Researcher: The target is 8-oxo-dGTP diphosphatase from the Microgenomates group: MRKFAVAAVIRQGNKILLHQRSMSSRGQAGKWENAGGEVENDETPEQAIVREIMEELNVVFVPGKILYEDDFENGEDVWHVMVFGGTITGSPKIVSEEISMSLKWYEISKLNEVDLASYTRQDFLKFGWVK

The starting nanobody, numbered sequentially, is: EVQLVESGGGLVQAGGSLRLSCAASGSISNFNWMGWYRQAPGKQRVVVASISNNGRTVYSNSVKGRFTISRDNAKNTVYLQMNSLKPEDTAVYYCWLLGSGSQLYWGQGTQVTVSS

Modelled complex:
């Protein structure tokens, strides 16, 4: 089955906002990643990322360019993932501790030191932000 | 271009209620989010409540159960019913609209003051 996911690289100057996955997460628990989620029926990817960031962080995300997109297979599903750059307005807050245990603004130059989820590190490798 | 006009702010005693309105006019996309943020003196702005064109709502934890956001799509108007007001709700409340094409619009703001 073909499925669609979106993630937001939320940028403010030389910093990006990451959330720490809760310890109850099935994969990559406690690792840092970009906020995002699955695209629902009758949504565009842009509509989905605006919704996901509002629901997860209670902020208005203003999408910019797609920084990266690719397909990957997971069992019977083929996922198409789109990573948007963009900015927020408002002060981000964790809405559900079942999803996120922490939020932090990280300097892009320091991302090598962050315990990133594996897929997030792969994205940042492509951006030239980690080694 | 979109214009936003807020109304309904004022002075109220703790425990009281206010209803804010924000009317949007201009070229408004079918997909949009409207909502409110507030900014108290010396504080960062905080999104208070949000509602999509299809009625999805998001509230900050500090206002859940006390504030209700609603909208009238025919009038492109969003409402914020604020009950059980507390002094910490004192702020300038700004209406906002995010439409297609990543265009974000802001209102001029309306003062809400809650006396103890």
């Amino acid at each position: 089955m073909r499925k669609f996911a979106v993630a937001a690289v939320i940028r403010q100057g030389n910093k990006i906002l990451l959330h720490q996955r809760s310890m109850s997460s099935r994969g990559q628990a406690g690792k840092w990643e970009n906020a995002g989620g699955e695209v629902e029926n009758d949504e565009t990817p842009e509509q989905a990322i605006v919704r996901e960031i509002m629901e997860e962080l209670n902020v208005v995300f203003v999408p910019g360019k797609i920084l990266y997109e690719d397909d990957f297979e997971n069992g019977e599903d083929v996922w198409h993932v789109m990573v948007f750059g963009g900015t927020i307005t408002g002060s981000p807050k964790i809405v559900s501790e079942e999803i996120s245990m922490s939020l932090k603004w990280y300097e892009i130059s320091k991302l090598n030191e962050v315990d990133l989820a594996s897929y997030t590190r792969q994205d940042f490798l492509k951006f030239g932000w980690v080694k | 271009e979109v214009q936003l006009v807020e109304s309904g702010g004022g002075l109220v005693q703790a425990g009281g209620s206010l209803r804010l309105s924000c009317a949007a006019s201009g070229s408004i996309s079918n997909f949009n989010w409207m909502g409110w943020y507030r900014q108290a003196p010396g504080k960062q702005r905080v999104v208070v409540a949000s509602i999509s064109n299809n009625g999805r709502t998001v509230y900050s934890n500090s206002v859940k159960g006390r504030f209700t956001i609603s909208r009238d799509n025919a009038k492109n108007t969003v409402y914020l019913q604020m009950n059980s007001l507390k002094p910490e709700d004192t702020a300038v409340y700004y209406c906002w609209l995010l439409g297609s094409g990543s265009q974000l619009y802001w209102g001029q703001g309306t003062q809400v003051t809650v006396s103890s």

Modeller: All structures and binding outcomes here are computed rather than measured.

Researcher: What do Ser29→Gly and Trp33→Tyr in the binder's CDR1 do, together with Asn53→Ser in CDR2?

Modeller: The variant is predicted to bind better and becomes the template for further changes. Tyr33 keeps tryptophan's packing on the target helix at Val50 and Met54, trading Arg51 for Gln47. Ser53 adds a hydrogen bond to that glutamine, while position 29 has no lasting contact either way. No single change can take the credit.

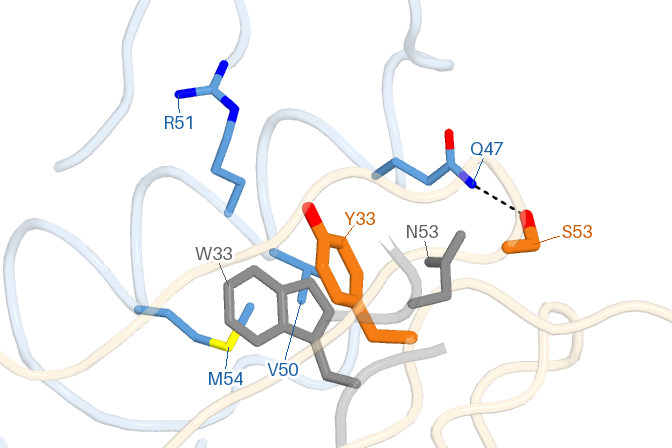
Trp33→Tyr and Asn53→Ser, with old side chains gray, new ones orange, and target Gln47, Val50, Arg51 and Met54 blue. Dashes in these pictures mark polar contacts in a single prediction; only those that persist from model to model count as bonds in the text.

Researcher: What about Tyr33→Ile?

Modeller: It scores below the template. Isoleucine still touches target Gln47 and Val50 but loses Met54, suggesting that a ring spans this helix better than a short, branched side chain.

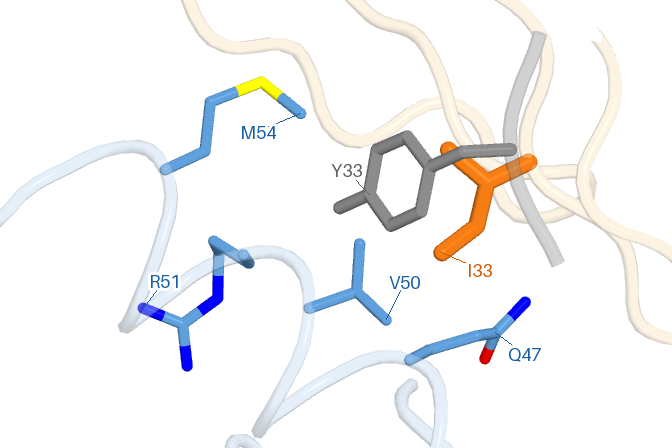
Tyr33→Ile with target Gln47, Val50, Arg51 and Met54.

Researcher: And Asn54→Arg, in CDR2?

Modeller: That is predicted to be very harmful. Asparagine hydrogen-bonds to the target's Asp42 backbone and Gln47, whereas arginine only grazes Asp42. Binder Ser53 also loses its bond to Gln47, and Arg56 its salt bridge to target Glu43. Another long, positive side chain may unsettle this loop despite the acidic surface nearby.

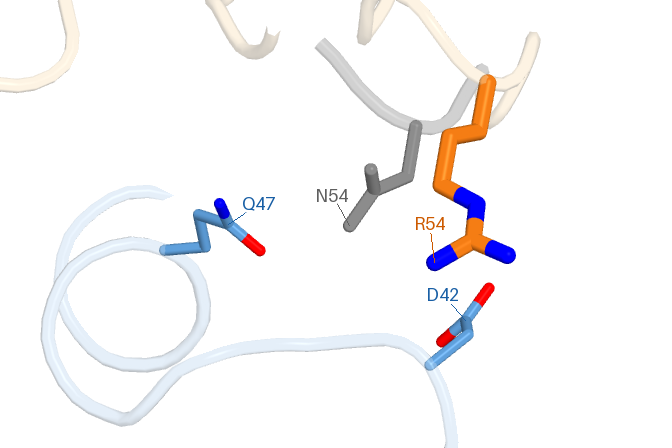
Asn54→Arg with target Asp42 and Gln47.

Researcher: How does Asn32→Leu in CDR1 fare?

Modeller: It is predicted to be helpful and is carried into the template. Asparagine hydrogen-bonds to target Glu46 and rests on Gln47. Leucine gives up that bond but packs against both residues and reaches target Pro63. The broader nonpolar contact probably outweighs a hydrogen bond that water could also supply.

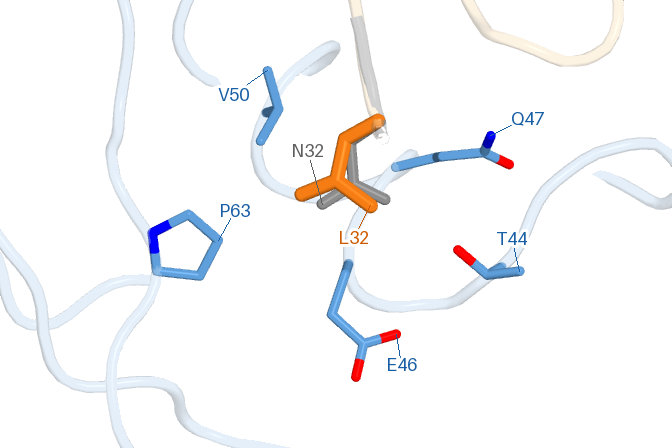
Asn32→Leu with target Thr44, Glu46, Gln47, Val50 and Pro63.

Researcher: What happens with Asn54→Ser?

Modeller: It is predicted to be harmless but no improvement, so the template keeps Asn54. Serine retains the bond to the target's Asp42 backbone and drops the one to Gln47, which therefore seems dispensable by itself.

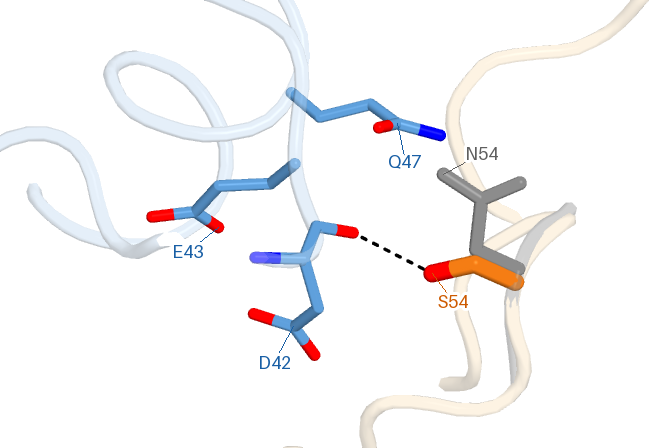
Asn54→Ser with target Asp42, Glu43 and Gln47.

Researcher: And Asn54→Phe?

Modeller: It scores about level with the template, which stays. Both hydrogen bonds give way to packing on target Asp42, Glu43 and Gln47. Meanwhile, binder Leu32 gains a backbone bond to Gln47, and Arg56 a salt bridge to target Glu40. Since a ring fits, bulk alone is unlikely to explain the arginine result.

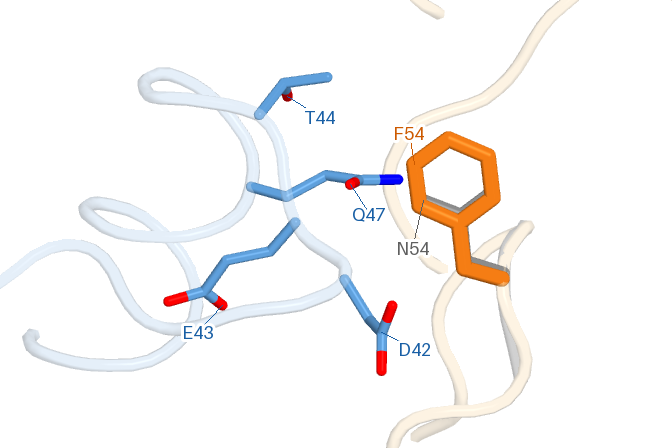
Asn54→Phe with target Asp42, Glu43, Thr44 and Gln47.

Researcher: What of Leu32→Phe and Tyr33→Phe, with Leu98→Tyr in CDR3?

Modeller: This variant is predicted to bind far worse. Phe32 loses leucine's contacts with target Glu46 and Pro63, while Phe33 keeps all of tyrosine's partners. Tyr98 stays on target Val50, exchanges Val62 for Pro63 and hydrogen-bonds to Glu46. Binder Ser53 and Asn54 lose their hydrogen bonds, so the larger side chains may shift the binder, though their effects cannot be separated.

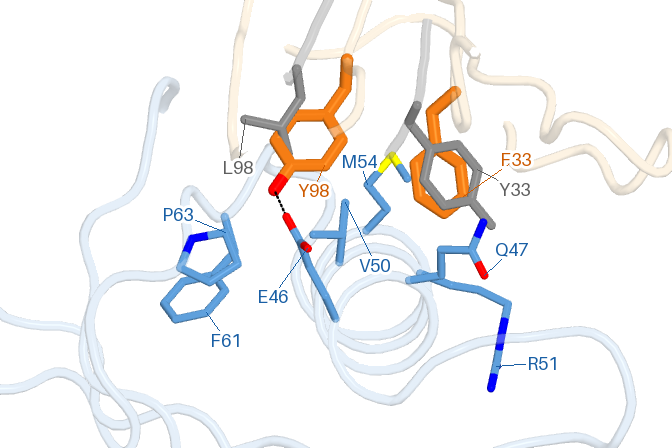
Tyr33→Phe and Leu98→Tyr with target Glu46, Gln47, Val50, Met54 and Pro63.

Researcher: How about Phe31→Met and Tyr33→Lys in CDR1, plus Asn54→Lys?

Modeller: It underperforms badly in silico, and no reliable binding arrangement emerges. In the template, Phe31 only brushes target Gln47, but Tyr33 covers the helix from Gln47 to Met54. A lysine there would plausibly clash in charge with target Arg51, although the other changes could contribute.

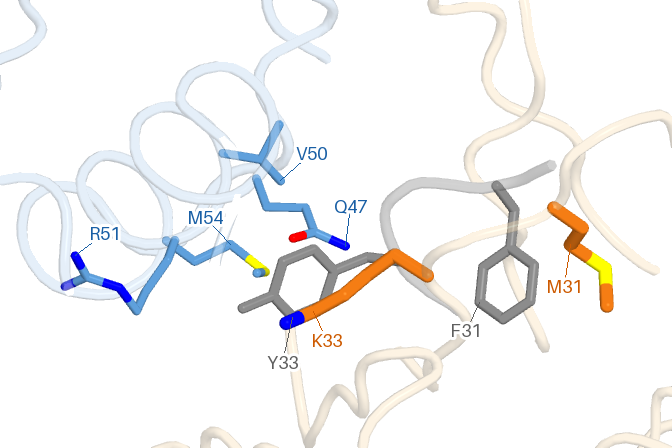
Tyr33→Lys and Phe31→Met, laid onto the template's pose, with target Gln47, Val50, Arg51 and Met54.

Researcher: And Asn54→Thr and Arg56→Tyr in CDR2, with Ser102→Leu in CDR3?

Modeller: Together they are predicted to be harmful. Tyr56 hydrogen-bonds to target Glu55 but forfeits arginine's salt bridges to Asp42 and Glu43, and Thr54 loses asparagine's hydrogen bonds. Leu102 packs on target Glu46 and Pro63 in place of serine's bond to the Pro63 backbone. The new contacts apparently do not repay the polar ones lost.

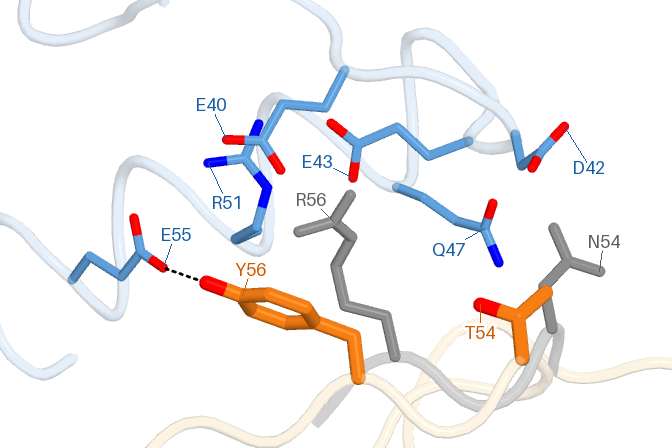
Arg56→Tyr and Asn54→Thr with target Asp42, Glu43, Gln47, Arg51 and Glu55.

Researcher: What comes of Ser50→Ala in CDR2, with Leu98→Gly and Leu104→Ser in CDR3?

Modeller: The variant scores far below the template and cannot be placed on the target with confidence. In the template, Ser50 touches target Met54, and the two leucines cover target Val50, Val60, Val62 and Thr89. Removing that hydrophobic cover is the likeliest cause, though it is not isolated.

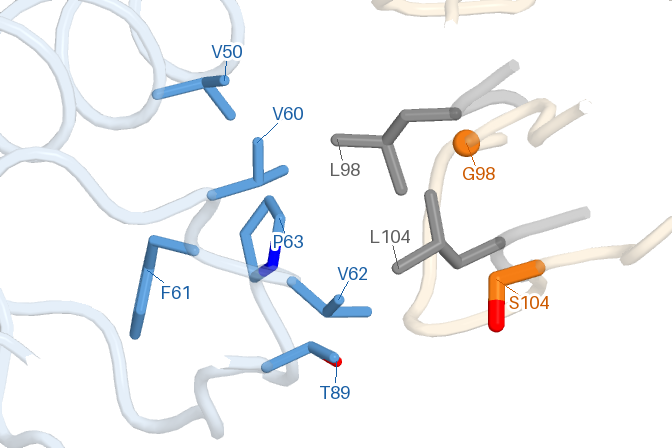
Leu98→Gly and Leu104→Ser with target Val50, Val60, Val62 and Thr89.

Researcher: What about Phe31→Trp, Tyr33→Phe and Ser50→Tyr?

Modeller: That set is predicted to be severely damaging. Trp31 finds no stable partner. Tyr50 touches target Met54 as serine does, but Phe33 loses target Arg51 and Met54. Because Phe33 keeps those contacts in the earlier variant, the bulky Tyr50 may be crowding it away.

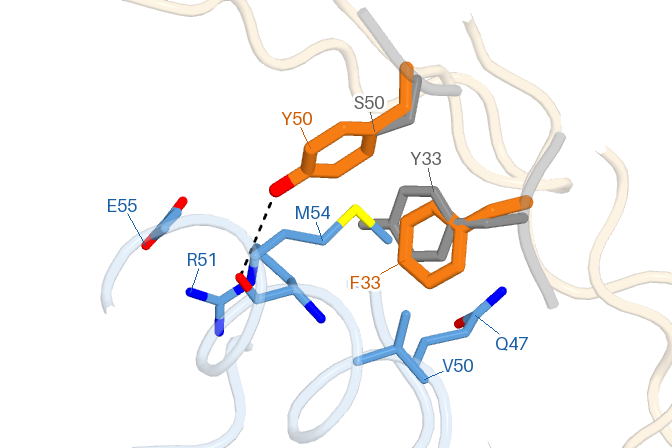
Tyr33→Phe and Ser50→Tyr with target Gln47, Val50, Arg51, Met54 and Glu55.

Researcher: And Leu32→Asn, with Ser52→Ile and Val58→Glu in CDR2?

Modeller: Predicted binding is much worse, with no dependable pose to explain why. The variant undoes the helpful leucine, enlarges a residue beside target Gln47, and puts a charge where valine packs on target Arg51 and Met54. Any of these could matter.

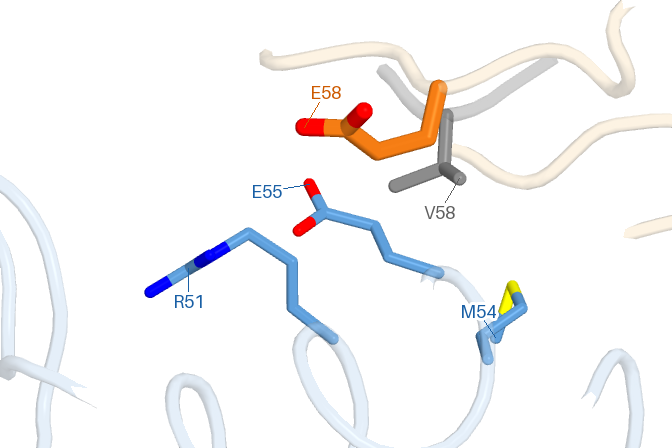
Val58→Glu with target Arg51, Met54 and Glu55.

Researcher: What does Ser52→Thr do alone?

Modeller: It scores far below the template, despite adding only a methyl group. Serine scarcely meets target Gln47, whereas threonine presses against it, and binder Leu32, Ser53 and Asn54 all lose their contacts with that residue. Tyr33 gains a bond to its backbone, seemingly too little to compensate. The branch probably disturbs the network around this glutamine.

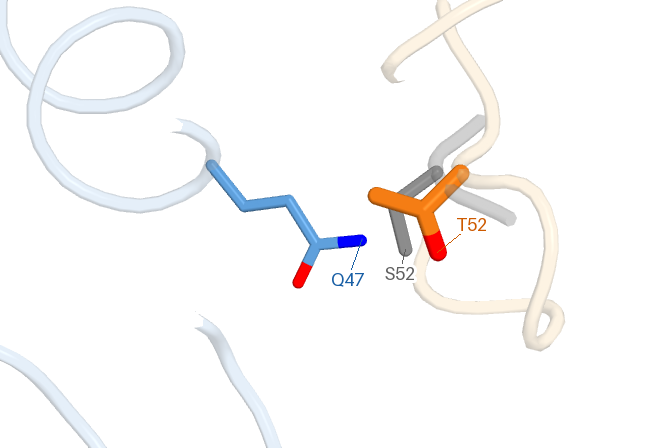
Ser52→Thr with target Gln47.

Researcher: How do Ser53→Gln, Arg56→Tyr and Ser102→Gly fare?

Modeller: They underperform the template in silico. Gln53 loses serine's hydrogen bond to target Gln47, and Gly102 loses the bond to the target's Pro63 backbone. Tyr56 lies against target Asp42 and Glu43 but cannot pair with their charges. Each change removes a polar interaction, so the cost may be shared.

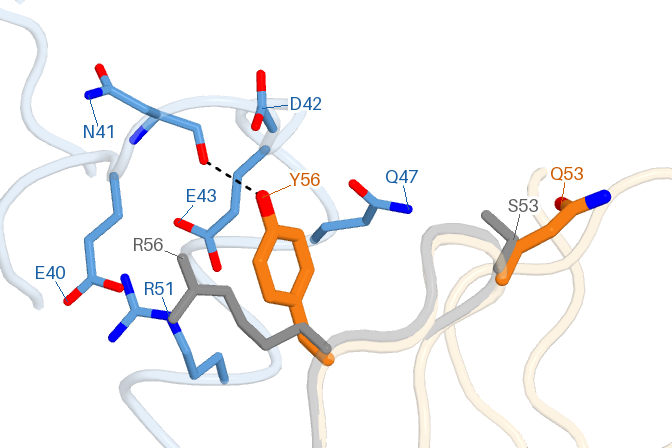
Arg56→Tyr and Ser53→Gln with target Glu40, Asp42, Glu43, Gln47 and Arg51.

Researcher: What about Tyr33→Glu, Leu98→Pro and Ser102→Arg?

Modeller: The variant is predicted to bind far worse, and it is modelled in a different pose. Binder Glu33 and Pro98 now touch target Ser118, while Arg102 forms salt bridges with the target's own Glu33 and Glu56. Losing the tyrosine and leucine that cover target Val50 plausibly dislodges the binder from its original site.

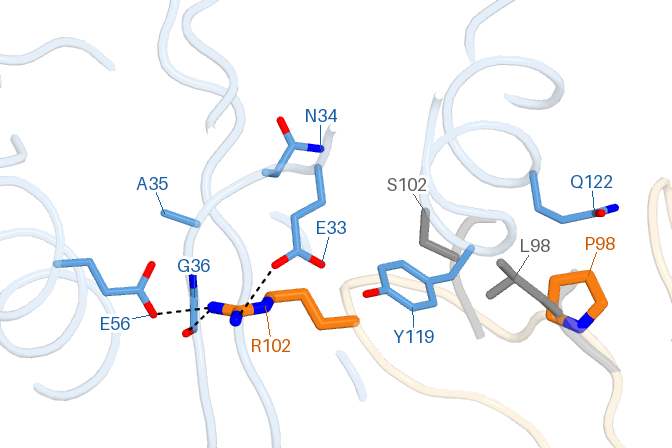
Ser102→Arg and Leu98→Pro, with the template laid onto the new pose, near target Glu33, Gly36, Glu56, Tyr119 and Gln122.

Researcher: And Ser52→Glu?

Modeller: It is predicted to be damaging, though less so than threonine. Glutamate packs on target Gln47 and brings its negative charge near target Glu43. Binder Leu32 and Asn54 again lose hold of Gln47, which suggests crowding, perhaps with some repulsion.

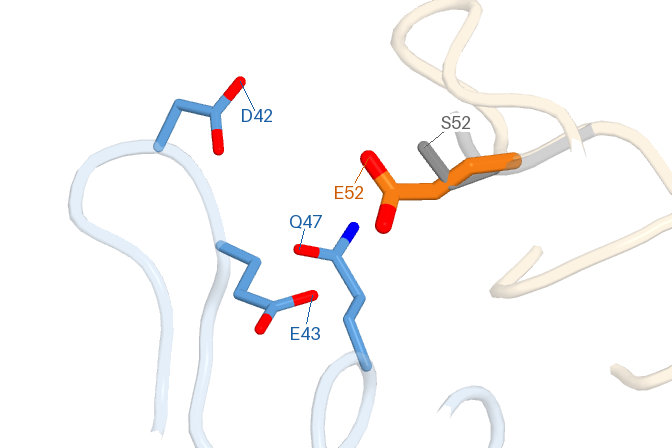
Ser52→Glu with target Asp42, Glu43 and Gln47.

Researcher: Which design is best overall?

Modeller: The template carrying Ser29→Gly, Asn32→Leu, Trp33→Tyr and Asn53→Ser. It is predicted to bind far better than the starting nanobody, with a confidently modelled interface. Its sequence is: EVQLVESGGGLVQAGGSLRLSCAASGSIGNFLYMGWYRQAPGKQRVVVASISSNGRTVYSNSVKGRFTISRDNAKNTVYLQMNSLKPEDTAVYYCWLLGSGSQLYWGQGTQVTVSS

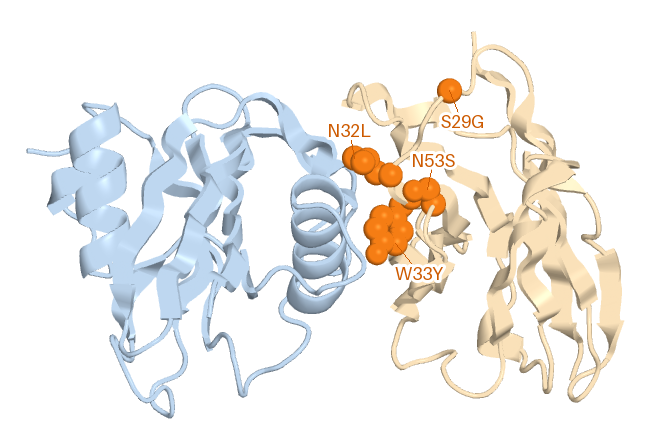
The final complex, with the target pale blue, the binder pale orange and side chains that differ from the start as orange spheres.

Researcher: So what does this target want from a binder?

Modeller: The predictions favor hydrophobic cover on its helix and adjacent strand: leucine at binder position 32, tyrosine at 33, and Val58, Trp96, Leu98 and Leu104 over target Val50, Met54, Val60 and Val62. Framework Gln44, Val47 and Trp106 extend that surface.

Around it, they favor small serines at 52 and 53 beside target Gln47, Arg56 facing target Asp42 and Glu43, and Ser102 bonding to the target's Pro63 backbone. Position 54 accepts asparagine, serine or phenylalanine.

They disfavor arginine at 54, isoleucine at 33 and larger residues at 52. Combined changes also argue, less directly, against charge at 33, bulk at 50, replacing Arg56 and stripping away the CDR3 leucines.